The target is the Neurogenic locus notch like protein from Legionella.

Target sequence: MHHQTLAIFIFMAFSTVTSAQCIQDQYGEVVCGKGACLTDSNLKVVCSPYKNGECEKDSYGKVICGPGQCLRNRDGSVVCSTYPEGGCAKDQYGEVVCGAGECVKDRNGMVVCGGEGESCELNSYGEVKCGK

Starting binder: DIYERLYRELYASMSRSERWEFRRQVRRMYKQLLSLVELKGEAGLSPEQLEAYRMFKAFHRAAQ

In silico complex, binder last:
């Protein structure tokens, strides 16, 4: 239980200064959203309108947000999972693939995603195994 | 790196679902702190913010 206690102390020590839902803007003011916030290339804070939603910057510095994980595709655009708390991963070609749960690249370079609420891990054979 | 070791110890103690949640929080915190660094520079951060940035940067790297 030392590890859980240590993790709690670390989160408490940093949570008052930085929060996944709040960021300090260029004027020093705290801006909060329902989900994560990022600062775009014009120094504007943009927050995901989705609870626990995420954002990513495209190759031009524009912030794009969605209900789940967001990744920058190889063409510079942002792709987001359309599922709350859904994941994304890049395949062997750099293409972003998203789903309802965690996404992991398998040993063949193909992205496999779990269902809603599922996490995924690689087994010793490089196969993706998903579950709750 | 002390933060990389901490990450591995925390990660090893977690269930599979806890690991997905942890990776999500690390990703979100790192991206947010990186955006702040891009705005103010590292020198513009408070000591607490700077230490958080260094920790979550290391966590993000270890999660790759």
């Amino acid at each position: 239980m030392h590890h859980q206690t240590l993790a709690i102390f670390i989160f408490m020590a940093f949570s008052t200064v930085t929060s996944a839902q709040c960021i300090q803007d260029q004027y020093g003011e705290v801006v909060c959203g329902k989900g994560a916030c990022l600062t775009d290339s014009n120094l504007k804070v943009v927050c995901s309108p989705y609870k626990n939603g995420e954002c990513e910057k495209d190759s031009y510095g524009k912030v794009i947000c969605g209900p789940g994980q967001c990744l920058r595709n190889r063409d510079g655009s942002v792709v987001c999972s359309t599922y709350p708390e859904g994941g994304c991963a890049k395949d062997q070609y750099g293409e972003v693939v998203c789903g309802a749960g965690e996404c992991v690249k398998d040993r063949n370079g193909m992205v496999v995603c779990g269902g809603e609420g599922e996490s995924c891990e690689l087994n010793s054979y490089g196969e993706v195994k998903c579950g709750k | 790196d002390i933060y990389e070791r901490l990450y591995r110890e925390l990660y090893a103690s977690m269930s599979r679902s806890e690991r997905w949640e942890f990776r999500r929080q690390v990703r979100r915190m790192y991206k947010q702190l990186l955006s702040l660094v891009e705005l103010k520079g590292e020198a513009g951060l408070s000591p607490e913010q700077l230490e958080a940035y260094r920790m979550f940067k290391a966590f993000h790297r270890a999660a790759q």

Every structure and change in binding here is a computed prediction, unconfirmed by measurement.

## Variant 1: M29G

Would one expect M29G to bind less well than the incumbent, the best design so far?

Prediction: No, comparable binding is expected. In binder helix 2, M29 rests against the target's loop residues T18, S19 and A20, while glycine only grazes T18. That packing appears dispensable, and the starting design stays.

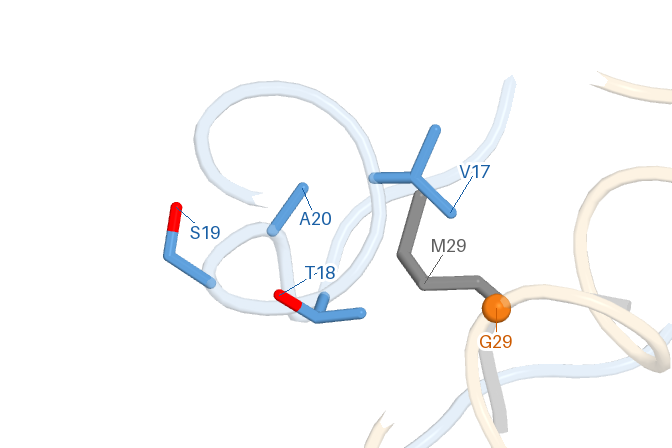
M29G near target T18, S19 and A20, with the old side chain gray, the new one orange and target residues blue. Only one of the repeated predictions is pictured each time, with dashes for its possible hydrogen bonds; the discussion ignores those that don't recur across predictions.

## Variant 2: L6M

Does L6M loosen the binder's predicted hold?

Prediction: No, the hold is about the same. Leucine in binder helix 1 touches the target's helical L6 and I10. Methionine keeps I10, which the binder's L10 now also reaches. Either greasy side chain seems to suit this nonpolar surface, and the incumbent stays.

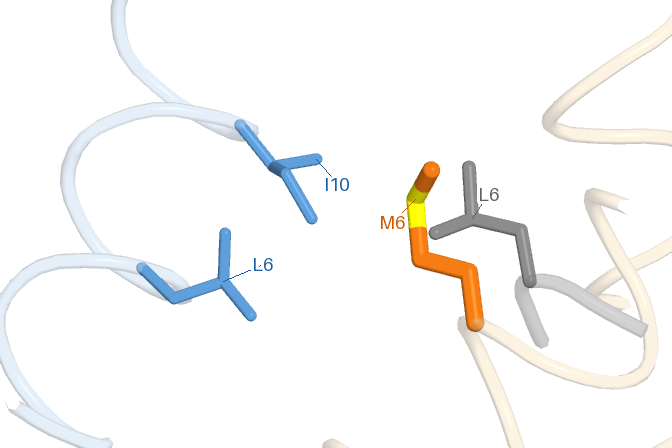
L6M beside target L6 and I10.

## Variant 3: Q32M

Is Q32M likely to strengthen binding?

Prediction: No, it is probably neutral. From helix 2, glutamine hydrogen-bonds to the backbone of target S19 and C22. Methionine cannot replace those bonds and only brushes target I23, C37 and L38. The binder shifts, also losing its K40 hydrogen bond to target Q24. These losses do not explain the even result; the swap is left behind.

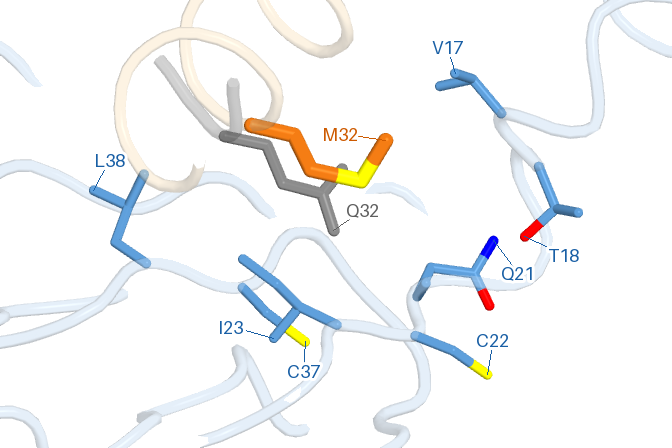
Q32M among target C22, I23, C37 and L38.

## Variant 4: R16G

Before R16G goes on the order sheet, is it expected to hurt binding?

Prediction: No, it helps. Arginine in helix 2 lies against target S119 and G131, with a backbone hydrogen bond to S119. Glycine keeps that bond, and both it and binder S17 form backbone bonds with the target's terminal K132. Binder Y11 also gains a hydrogen bond to target E121. Removing the side chain plausibly lets the backbones approach. R16G joins the incumbent.

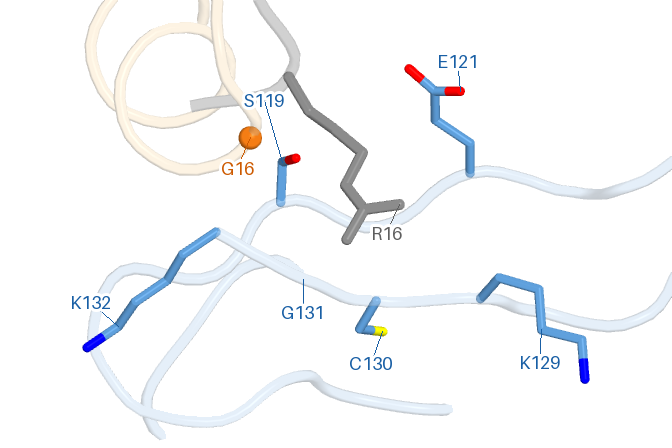
R16G near target S119, E121, G131 and K132.

## Variant 5: K31R

A quick check on K31R: predicted gain, loss or wash?

Prediction: Loss. Lysine in helix 2 forms a salt bridge with target E56 and a hydrogen bond to the backbone of target C55. Arginine keeps the bridge and touches target L38, but loses the backbone bond. Its broader tip may fit this strand less well, so K31 stays.

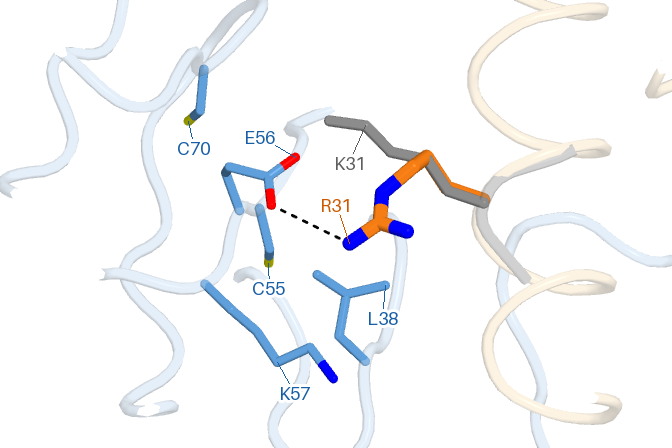
K31R near target L38, C55 and E56.

## Variant 6: W20F

Would one anticipate weaker binding from W20F than from the incumbent?

Prediction: Yes, much weaker. Tryptophan in helix 2 nestles against target G87, G101, E102 and G117 through S119, and hydrogen-bonds to the backbone of target E85. Phenylalanine keeps most neighbors but loses G87 and the bond. This glycine-rich surface likely needs tryptophan's broad ring, its NH donor, or both. W20 stays.

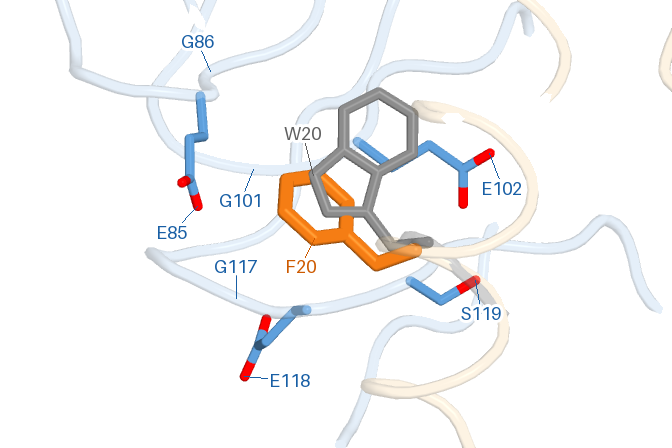
W20F among target E85, G101, E102 and S119.

## Variant 7: R27V

Does R27V reduce the modelled grip on the target?

Prediction: Yes, the grip weakens. Arginine in helix 2 pairs with target E54 and leans on target Q69. Short, uncharged valine loses the salt bridge and scarcely reaches Q69. The binder's hydrogen bonds to target E121 and K132 also disappear, so the cost may be partly indirect. R27 stays.

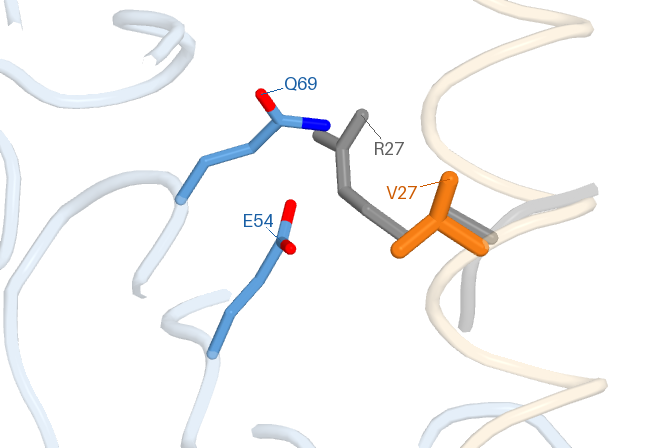
R27V beside target E54 and Q69.

## Variant 8: R23K

Is R23K likely to tighten binding?

Prediction: Yes, likely. Both residues form a salt bridge from helix 2 to target E102, but lysine also settles against that glutamate. The snugger fit may outweigh a lost hydrogen bond between binder S35 and the backbone of target T39. R23K joins R16G in the incumbent.

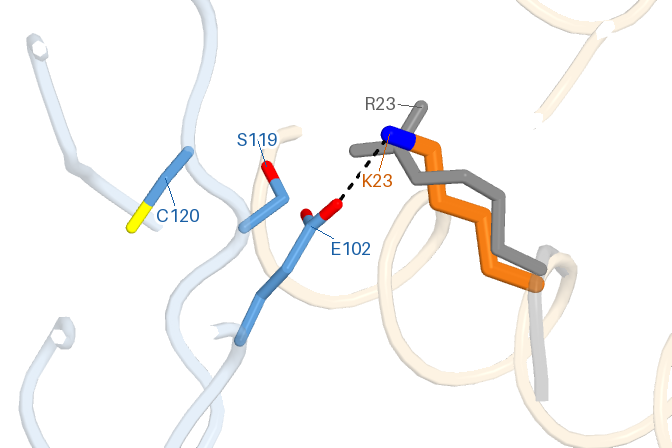
R23K near target E102, S119 and C120.

## Variant 9: R28E

Before ordering R28E, should we expect binding to suffer?

Prediction: Yes, it suffers. Arginine in helix 2 makes only glancing contact with target A20, Q21, A36 and N52. Glutamate sits against target A36 and E54, bringing negative charges together. Repulsion is the likely cost, and R28 stays.

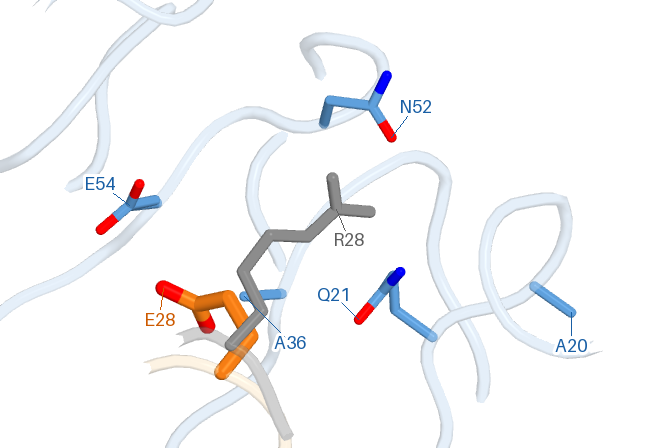
R28E near target A36, N52 and E54.

## Variant 10: R24K

Is R24K a computed gain, loss or wash?

Prediction: A wash. Lysine preserves the salt bridge from helix 2 to the target's loop residue E85, but loses arginine's packing there. Meanwhile, binder R28 gains bonds to target N52 and E54, perhaps compensating. The incumbent keeps R24.

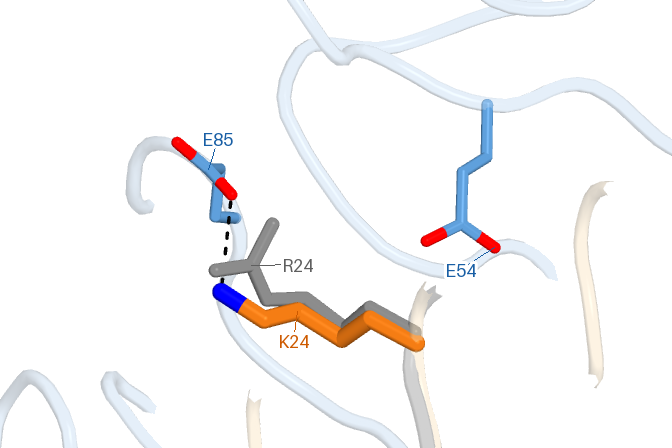
R24K beside target E54 and E85.

## Variant 11: E48A

Would one expect E48A to trail the incumbent in binding?

Prediction: No, they should be comparable. Glutamate in helix 3 just skims target A13, and alanine just skims target T16. This peripheral position seems to contribute little either way, and E48 stays.

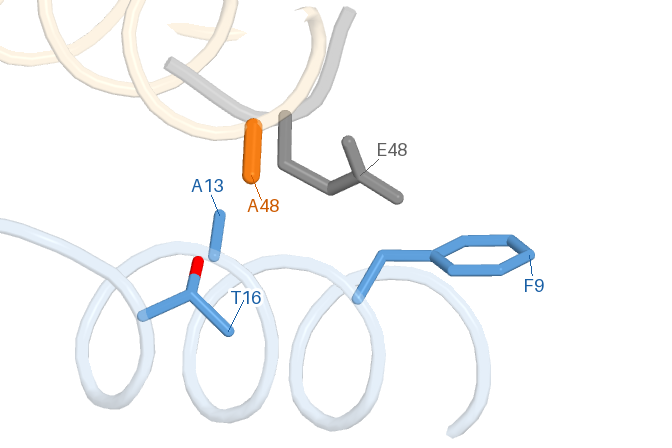
E48A near target A13 and T16.

## Variant 12: F56M

Does F56M weaken the predicted hold?

Prediction: No, it is essentially unaffected. Phenylalanine in helix 3 rests against the target's helical F14, which methionine touches only lightly. Close aromatic contact appears optional here, and the incumbent is unchanged.

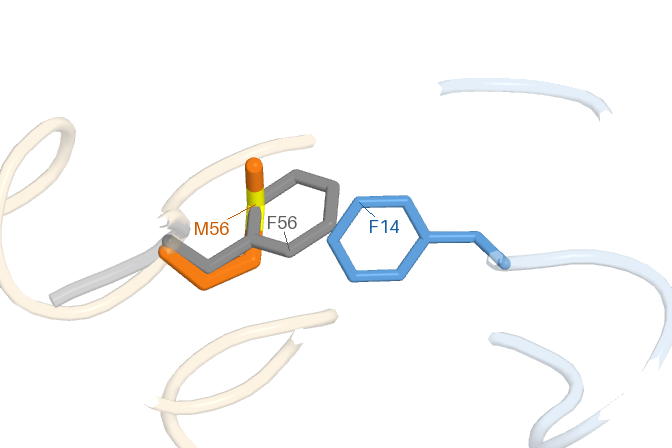
F56M beside target F14.

## Variant 13: G16N

Is G16N likely to improve binding?

Prediction: No, it probably weakens it. Asparagine keeps helix 2's backbone bond to target S119 and touches target G131 and K132, but binder positions 16 and 17 both lose their backbone bonds to K132. Like arginine earlier, it seems to obstruct the close approach that glycine allows. G16 stays.

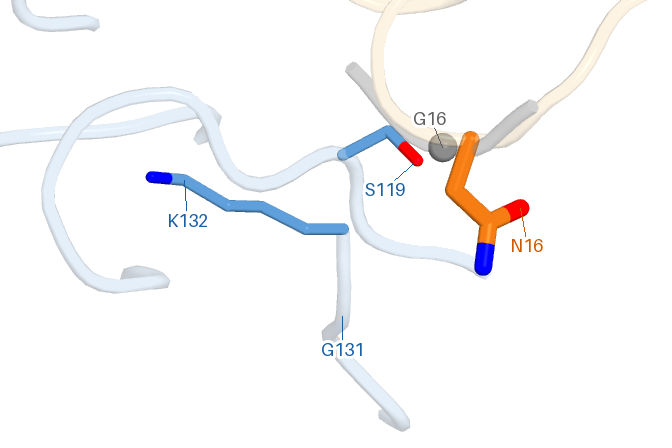
G16N near target S119, G131 and K132.

## Variant 14: R27Q

Before R27Q is ordered, is it predicted to harm binding?

Prediction: Yes, binding suffers. Glutamine is longer and more polar than valine, yet it too loses helix 2's salt bridge to target E54 and hardly meets target Q69. Both results suggest that this position needs a long, positive side chain. R27 stays.

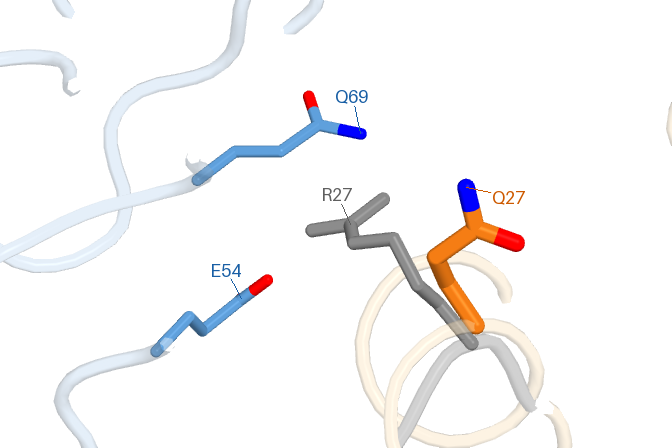
R27Q beside target E54 and Q69.

## Variant 15: Q49V

What is expected of Q49V: gain, loss or wash?

Prediction: A wash. Glutamine in helix 3 touches target V17, while valine finds no lasting partner. Elsewhere, binder K40 gains a hydrogen bond to target Q24. The V17 contact seems minor or easily offset, and Q49 stays.

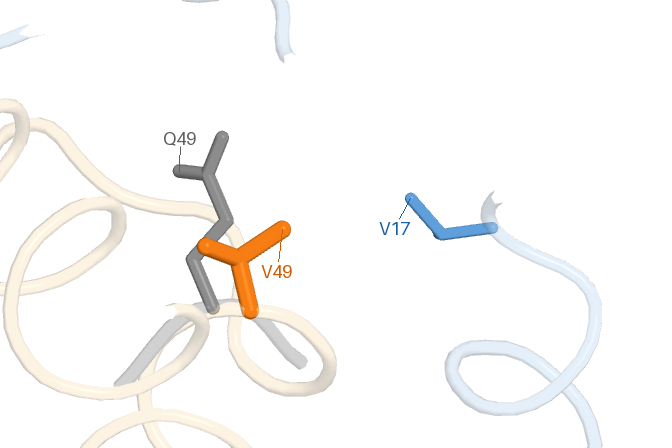
Q49V near target V17.

## Variant 16: M29R

Would one anticipate poorer binding from M29R?

Prediction: No, similar binding is anticipated. In the incumbent, this helix 2 methionine now lies against target F14; arginine meets target A20 instead. With glycine also tolerated earlier, the position appears permissive. M29 stays.

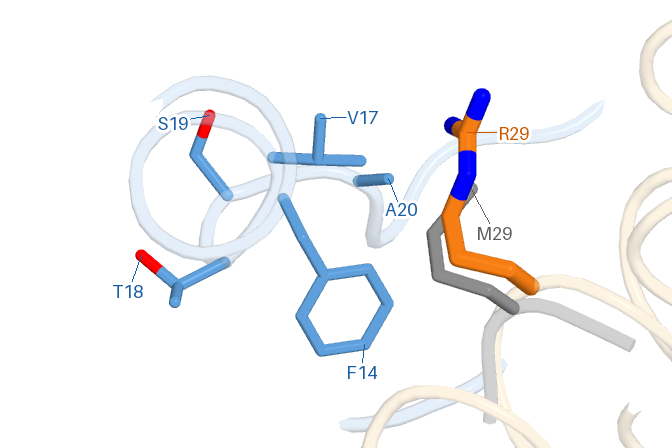
M29R near target F14 and A20.

## What the predictions favor

The best design carries R16G and R23K, and is predicted to bind far better than the start, with a confidently modelled interface.

Final binder: DIYERLYRELYASMSGSERWEFKRQVRRMYKQLLSLVELKGEAGLSPEQLEAYRMFKAFHRAAQ

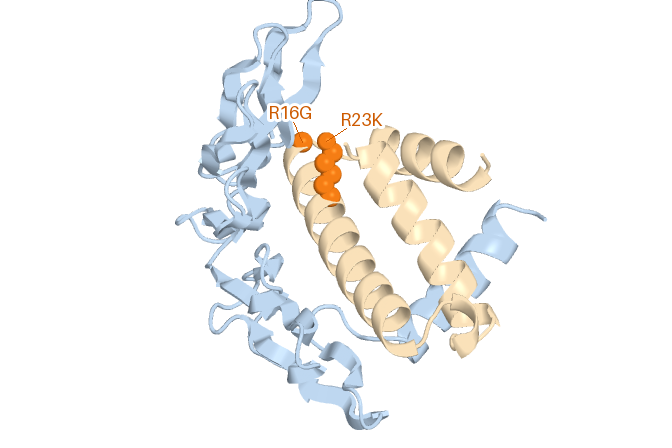
The final complex, with the target pale blue, the binder pale orange and side chains that differ from the start shown as orange spheres.

The predictions favor an interface carried by binder helix 2. They favor tryptophan at position 20, covering the target's glycine-rich patch and bonding to its backbone, and glycine at 16, leaving room for backbone pairing with target K132. Positive side chains should face the target's glutamates: K23 for E102, arginine or lysine at 24 for E85, R27 for E54 and K31 for E56. Shape seems to matter alongside charge, since lysine outperforms arginine at both 23 and 31.

Binder positions 6, 29, 32, 48, 49 and 56 tolerate the swaps tried, without a predicted gain. The changes to avoid are a smaller ring at 20, a bulky side chain at 16, a neutral residue at 27 and a negative charge at 28, beside target E54.